Substitutions in a nanobody modeled against a DUF3597 domain

The starting design was a nanobody (VHH) directed at a DUF3597 domain-containing protein from Pseudomonadota. All structures here were computed, so the effects on binding are estimates that no experiment has tested.

Target sequence: MASVMDQCVAECGQSLNWRASIVDTMKALGIDSSLDHRKQLAQELKYTGDMNDSASMNVWLHAQLMTALAVNGGKLPANLA

Starting nanobody: QVQLVESGGGLVQAGGSLRLSCAASGRGVIIARTGWFRQAPGKERDIVAAITSGEGRTYYADSVKGRFTISRDNAKNTVYLQMNSLKPEDTAVYYCNAIYLDLRTVAFLASWGQGTQVTVSS

The predicted pose of the binder on its target:
């Protein structure tokens, strides 16, 4: 997990805190990280919490993306690495 | 699942130009990155260029910097590779690749196109 995220950050050339930031995680992955898109993603992933509590939503979203990356051994499939 | 269809390949003289297109389709997915890879006979498949879906950040292999430009048209779900100043060394099958999040399984997956031949004659 850590190696694919560190490689994504290096490819971007940006200083991203992907381990603690949902926005930086989405930027490193190449996904639109705006609040509206985070709410839409949370809905599509079946988040049952309060969408108006963005801090709780963001922590939950970050966990979902970290789990998805871990399932693939911390590497994106057929990825740039 | 994402389906990718490449077009625009062909035969061109050295110094010429071609524009490749990669049209993406699929439901229940978020495409994170789209890129072009190429494979010459007897060689490994190598990355050429890539672009992210969010901010549109780009990557180019050193061998194509300044000659190739990757771009996207989000309204058409299509990514383009403009190839200028083509050299015989650019001769290869060019493959489109997308990395995406499948919203049903919450998993990152990849799709590949079938490839389009680019031949640059001297």
């Amino acid at each position: 997990m850590a190696s694919v995220m560190d490689q994504c950050v290096a490819e971007c050339g940006q200083s991203l805190n992907w381990r603690a930031s949902i926005v930086d995680t989405m930027k490193a992955l190449g996904i639109d990280s705006s609040l509206d898109h985070r709410k839409q993603l949370a809905q599509e992933l079946k988040y049952t919490g309060d969408m108006n509590d963005s801090a709780s939503m963001n922590v939950w979203l970050h966990a979902q993306l970290m789990t998805a990356l871990a399932v693939n051994g911390g590497k994106l499939p057929a990825n740039l690495a | 699942q994402v389906q990718l269809v490449e077009s625009g390949g062909g035969l061109v003289q050295a110094g010429g130009s071609l524009r490749l297109s990669c049209a993406a389709s699929g439901r229940g997915v978020i495409i994170a990155r789209t890129g072009w890879f190429r494979q010459a006979p007897g060689k490994e498949r190598d990355i050429v260029a890539a672009i992210t879906s969010g901010e549109g950040r780009t990557y180019y292999a050193d061998s194509v910097k300044g000659r190739f430009t990757i771009s996207r048209d989000n309204a058409k779900n299509t990514v383009y590779l403009q190839m200028n100043s083509l050299k015989p060394e650019d001769t290869a099958v060019y493959y489109c690749n997308a990395i995406y999040l499948d919203l049903r399984t919450v998993a990152f997956l990849a799709s590949w196109g079938q490839g389009t031949q680019v031949t640059v004659s001297s």

Numbering runs sequentially along each chain, without an antibody scheme. Residues belong to the nanobody unless marked as the target's.

In CDR1, Arg33 formed a salt bridge with target Glu11 and hydrogen-bonded to the backbone of target Ala28 and Leu29. In CDR2, Ser53 and Gly54 made backbone hydrogen bonds with target Gly30. CDR3 laid Leu103, Val106 and Phe108 against a largely hydrophobic helical surface. Each step below was compared with the parent sequence, meaning the best design up to that point.

1. The substitutions p.Ala32Arg/p.Arg33Tyr/p.Val106Pro/p.Leu109Asp replaced Arg33 along with residues touching target Ile31, Leu45 and, faintly, Pro77. The variant ranked far lower and was dropped. It could not be placed reliably on the target. Tyrosine cannot reproduce the Arg33 salt bridge, a plausible cause, though the other changes may have contributed.

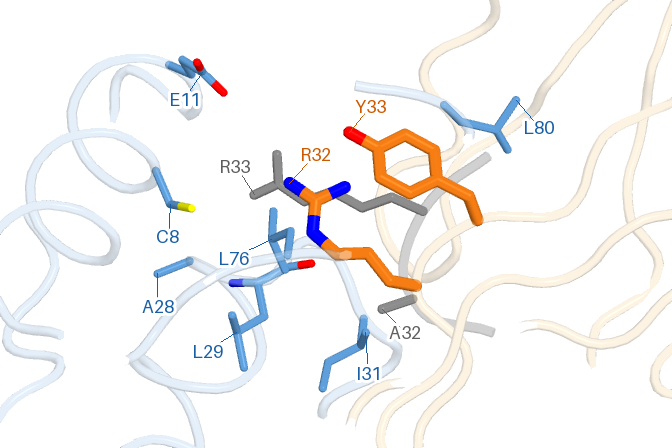
p.Ala32Arg/p.Arg33Tyr near target Glu11, Leu29 and Ile31, with old side chains gray, new ones orange and target residues blue. Each close-up shows one of several predicted models, with close polar atoms joined by dashes; the text follows the consensus of the predictions, so the two can differ.

2. Before p.Ile30Ser/p.Ala32Val/p.Leu109Pro/p.Ala110Ser, Ile30 and Ala32 rested on target Ile31, while Ala110 and, marginally, Leu109 met target Pro77. The predicted effect was negative, so the parent sequence stayed. Ser30 gained a hydrogen bond to target His37, but the nanobody shifted and Arg33 lost its salt bridge and its bonds to the target backbone. That trade probably cost more than it returned.

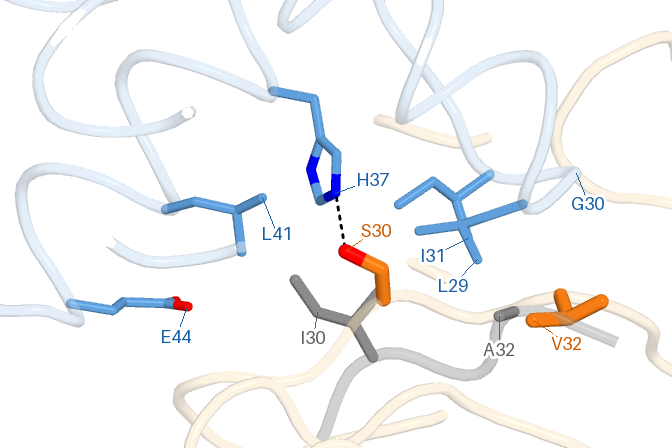
p.Ile30Ser/p.Ala32Val beside target Gly30, Ile31 and His37.

3. In p.Asn97Asp/p.Phe108Ile, the asparagine had only grazed target Ala78, whereas the phenylalanine had covered target Leu29, Ala68, Leu69 and Leu76. The variant ranked about level and was not adopted. Ile108 kept these contacts except target Leu76, and Val106 reached target Gln64. A branched aliphatic side chain could apparently do much of the ring's work.

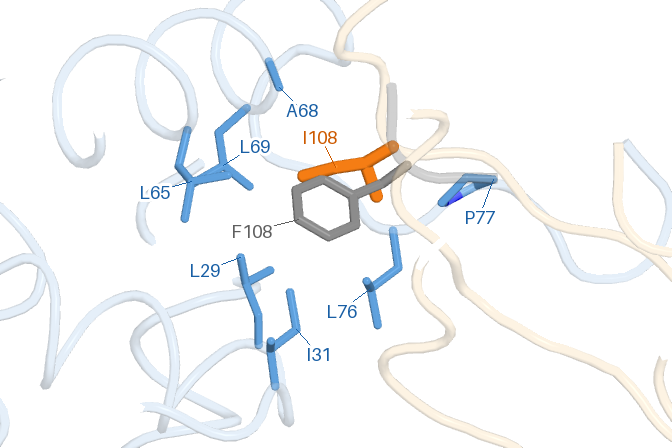
p.Phe108Ile among target Leu29, Ala68, Leu69 and Leu76.

4. The pair p.Gly54Tyr/p.Ala110Lys enlarged a residue bonded to the backbone of target Gly30 and another lying on target Pro77. This was expected to hurt badly and was discarded. No dependable binding geometry emerged. Lys110 might have been repelled by target Lys75, or the tyrosine might have fitted poorly.

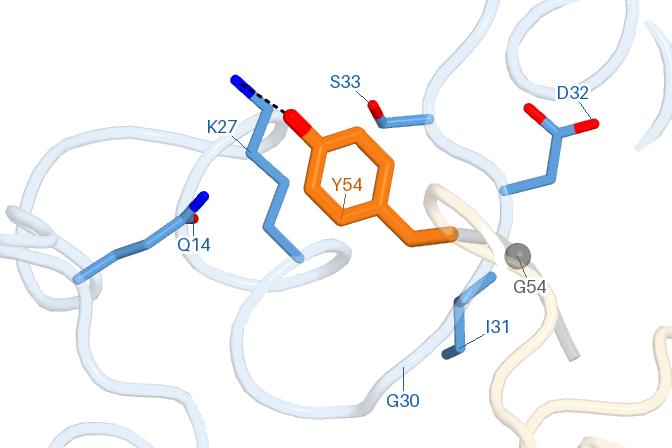
p.Gly54Tyr near target Gly30, Ile31 and Asp32.

5. With p.Ile30Asn/p.Arg33Ser, small polar residues replaced the isoleucine on target Ile31 and the arginine paired with target Glu11. The variant was expected to be a much weaker binder and was set aside. Its position on the target was uncertain. Serine has neither arginine's reach nor its charge, which again pointed toward position 33 without isolating it.

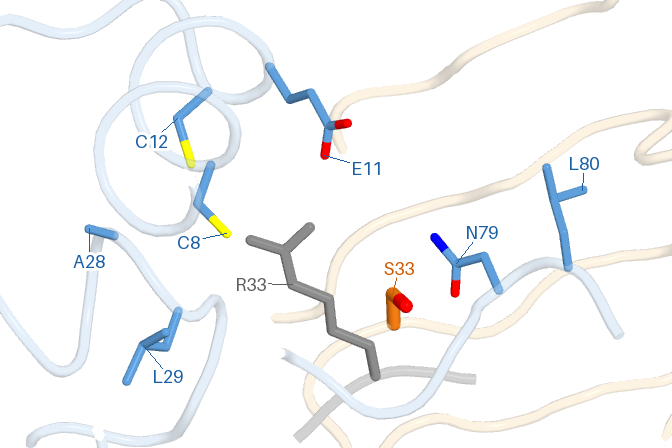
p.Arg33Ser facing target Glu11, Ala28 and Leu29.

6. Next came p.Ala32Ile/p.Ile99Thr/p.Leu109Pro/p.Ala110Asp. Ala32 had contacted target Ile31, Ile99 target Leu76 and Asn79, and the other two had lain at target Pro77. The combination ranked far worse, leaving the parent sequence unchanged. With no credible complex to inspect, crowding at 32, lost hydrophobic packing at 99 and a proline-constrained backbone at 109 all remained possible explanations.

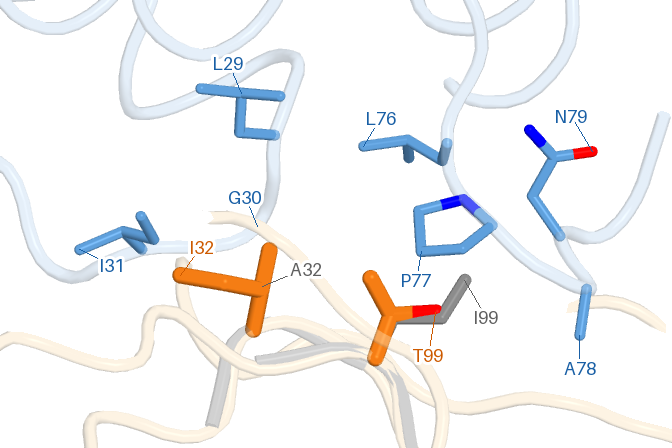
p.Ala32Ile/p.Ile99Thr, overlaid on the parent sequence's pose, near target Ile31, Leu76 and Asn79.

7. The substitutions p.Ala107Arg/p.Ala110Asp put charges in place of alanines that had brushed target Ala68 and rested on target Pro77, respectively. The variant ranked higher and became the parent sequence. Arg107 lay against target Val71, Asp110 kept the contact with target Pro77, and Arg57 added a hydrogen bond to the backbone of target Ala28. Arginine's long aliphatic stem may have supplied useful packing, although the credit could not be divided.

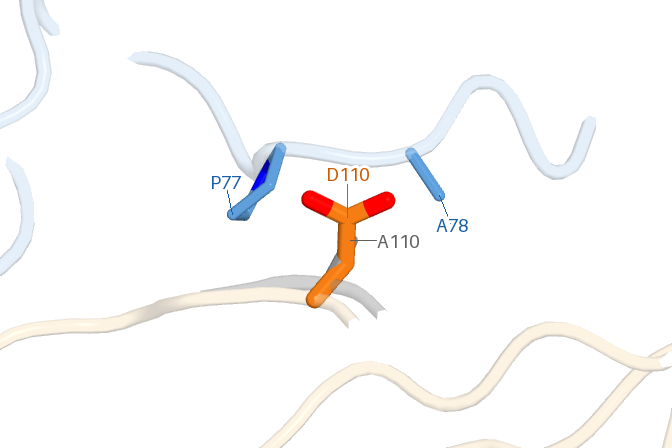
p.Ala110Asp next to target Pro77 and Ala78.

8. In p.Arg57Leu/p.Phe108Met, the arginine had touched target Cys12 and bonded to the backbone of target Lys27 and Ala28, while the phenylalanine had filled the patch around target Leu69. The predicted effect was strongly negative, and neither change was kept. The complex could not be modeled with confidence. Leucine's side chain donates no hydrogen bonds, and flexible methionine may have filled the patch less well.

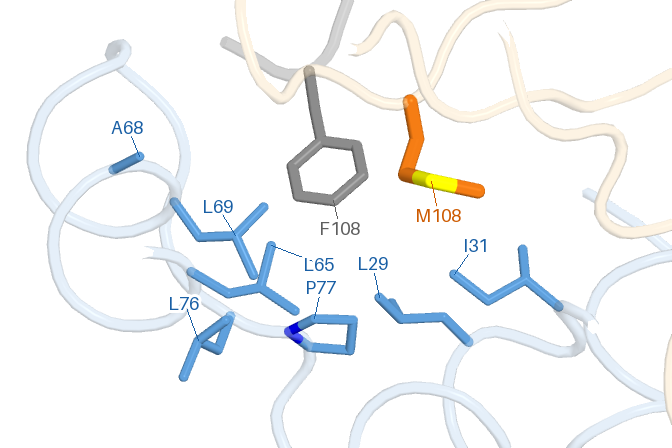
p.Phe108Met near target Leu29, Ala68, Leu69 and Leu76.

9. At this point Ile99 met target Leu76, Pro77 and Leu80, and Leu103 lay along target Glu44. Changing them by p.Ile99Val/p.Leu103Asn was expected to hurt, so the parent sequence stood. Asn103 hydrogen-bonded to target Glu44, but Val99 fell short of target Leu76, and Arg57 lost its bond to target Ala28. An exposed hydrogen bond, competing with water, probably did not repay those losses.

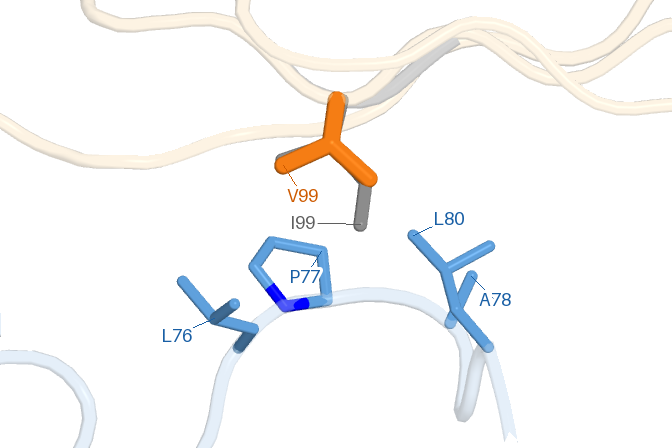
p.Ile99Val beside target Leu76, Pro77 and Leu80.

10. This step combined p.Gly35Arg/p.Gly54His/p.Thr105Glu/p.Val106Pro. Gly35 had skimmed target Leu80, Gly54 had bonded to target Gly30, Thr105 had lacked a lasting partner, and Val106 had rested on target Leu45. The variant was expected to be a stronger binder, and all four were carried forward. His54 kept the backbone bond and added contact with target Ile31 and Asp32, Pro106 stayed on target Leu45, and Glu105 remained unengaged. Ala50 and Tyr59 took over target Leu80 from Phe37 and Ile99, while Phe108 gained a backbone hydrogen bond with target Lys75. This rearrangement may have outweighed placing Arg35 near that lysine's like charge.

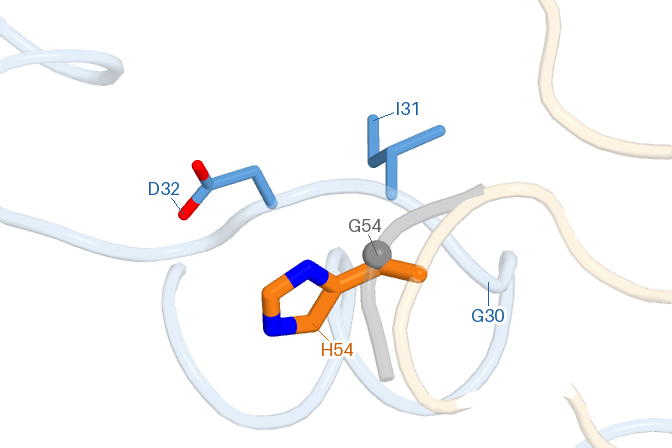
p.Gly54His alongside target Gly30, Ile31 and Asp32.

11. The set p.Arg33Glu/p.Arg57Met/p.Tyr59Leu/p.Phe108Ser removed the two arginines bonded to the target backbone, the tyrosine on target Leu80 and Ala81, and the ring on the hydrophobic patch. It ranked far lower and was abandoned. No convincing arrangement was found. Glu33 would have faced the like charge of target Glu11, and serine offers little hydrophobic surface, so several causes were likely.

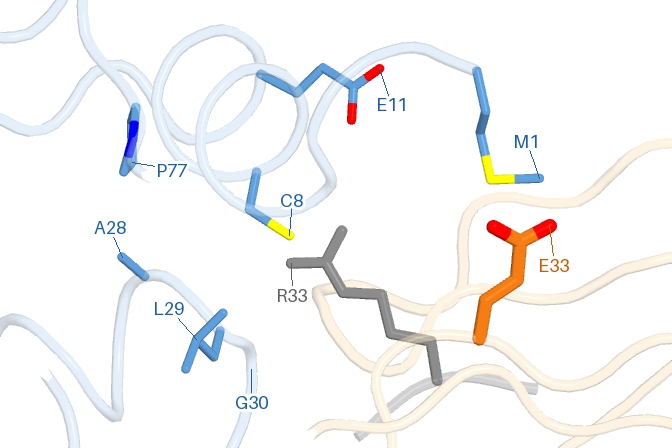
p.Arg33Glu opposite target Glu11, Ala28 and Leu29.

12. Two starting residues returned in p.His54Gly/p.Asp110Ala. His54 had lain on target Ile31 and Asp32, and Asp110 had by now formed a salt bridge with target Lys75. The variant ranked worse and was not retained. Gly54 still bonded to target Gly30 and Ala110 settled on target Pro77 and Ala78, but the nanobody moved, with Arg35 now pairing with target Glu11. Losing the bridge to the lysine could have caused that shift.

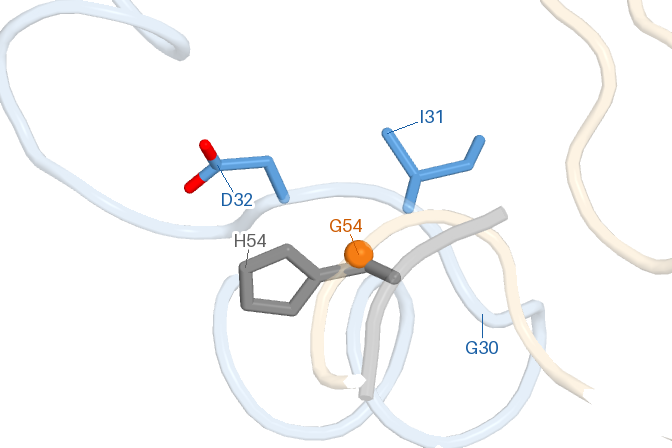
p.His54Gly at target Gly30, Ile31 and Asp32.

13. Before p.Pro106Val/p.Phe108Met, the proline sat on target Leu45, and the phenylalanine spanned target Leu29, Ala68, Leu69 and Pro77 while bonding to the backbone of target Lys75. The predicted effect was negative, and the parent sequence remained. Val106 preserved its contact, but Met108 covered only target Ala68 and Leu69, moving its backbone bond to the former. Ala50 and Tyr59 also left target Leu80. Reduced hydrophobic coverage was a likely reason.

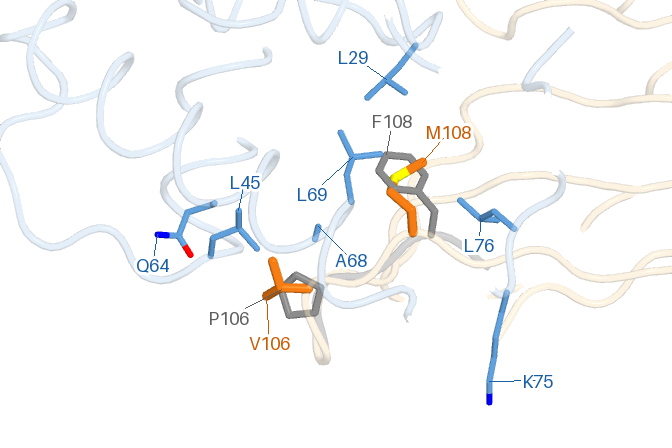
p.Pro106Val/p.Phe108Met near target Leu29, Leu45, Ala68 and Leu69.

14. The substitutions p.Arg35Leu/p.Leu109Phe replaced an arginine close to the positive charge of target Lys75 and a leucine that scarcely reached the same residue. This ranked much worse and was dropped. Both new side chains made only glancing contact, and Ala50 and Tyr59 lost their hold on the target's C-terminal tail. Arg35 may have supported that arrangement despite its charge, but the contacts did not explain the size of the drop.

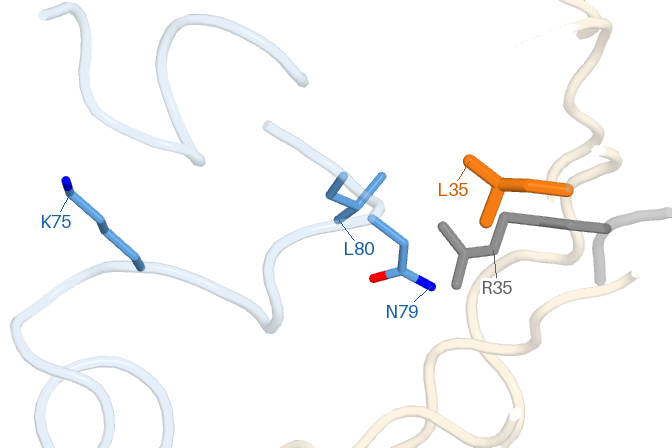
p.Arg35Leu near target Lys75, Asn79 and Leu80.

15. In p.Ala32Arg/p.Ile99Arg, arginines replaced an alanine lightly touching target Leu29, Gly30 and Ile31 and an isoleucine on target Pro77. The pair was expected to hurt severely and was left behind. The model gave no trustworthy placement. Long charged side chains probably suited these close, mostly nonpolar surroundings poorly.

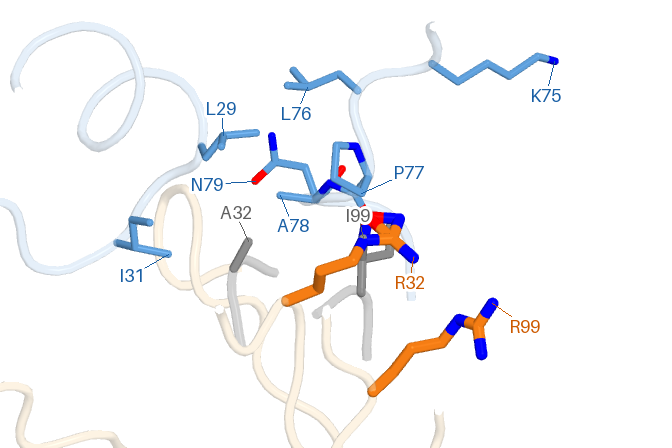
p.Ala32Arg/p.Ile99Arg near target Leu29, Ile31 and Pro77.

16. Both residues changed in p.Ile30Val/p.His54Gly had touched target Ile31, with the histidine also meeting target Asp32. The variant ranked better and became the parent sequence. Val30 stayed on target Ile31, Gly54 kept its backbone bond, Phe108 gained target Ile31, and Leu103 reached target Leu45. The smaller residues may have allowed a closer fit. The histidine thus appeared dispensable, making loss of Asp110 the likelier problem in step 12.

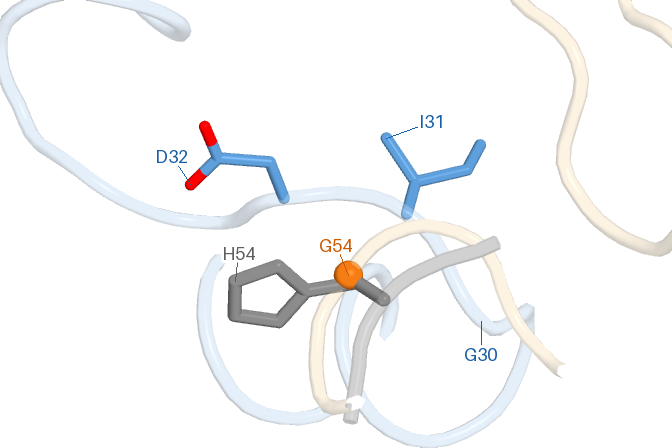
p.His54Gly adjoining target Gly30, Ile31 and Asp32.

The step 16 design was the best overall. It carried p.Ile30Val/p.Gly35Arg/p.Thr105Glu/p.Val106Pro/p.Ala107Arg/p.Ala110Asp, ranked far higher than the start and had a confidently predicted interface.

Final nanobody: QVQLVESGGGLVQAGGSLRLSCAASGRGVVIARTRWFRQAPGKERDIVAAITSGEGRTYYADSVKGRFTISRDNAKNTVYLQMNSLKPEDTAVYYCNAIYLDLREPRFLDSWGQGTQVTVSS

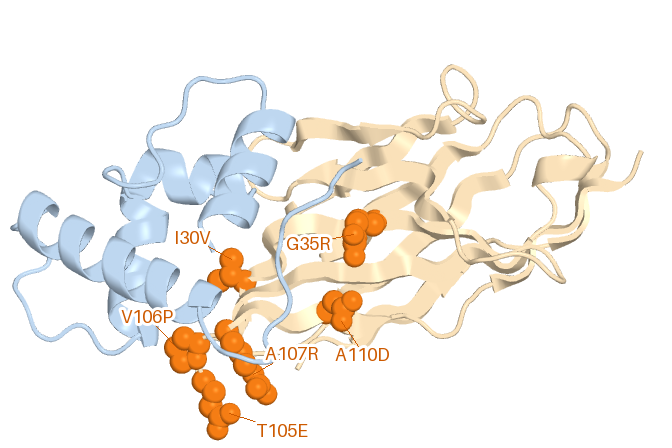
The whole final complex, with the target pale blue, the nanobody pale orange and side chains that differ from the start as orange spheres.

The predictions favored a binder that combined polar anchors with broad hydrophobic packing. Arg33 paired with target Glu11 and, together with Arg57, bonded to the backbone of target residues 27 to 29. Positions 53 and 54 held target Gly30 through their main chains, for which glycine sufficed at 54. Asp110 supplied a negative charge opposite target Lys75.

For packing, the models favored phenylalanine at 108 over target Leu29, Ile31, Ala68 and Leu69, with isoleucine a possible alternative. Leu103 and Pro106 covered target Leu45, Val30 met target Ile31, and Ile99 lay on target Pro77. Arg107 reached target Val71, while Ala50 and Tyr59 held target Leu80.

The changes to avoid, by these predictions, were replacing Arg33, Arg35 or Arg57, enlarging Ala32, shrinking or charging Ile99, and putting methionine or serine at 108. Variants that altered Leu109 also ranked lower, although it made little contact. Because substitutions always came in groups, each of these preferences remained an inference.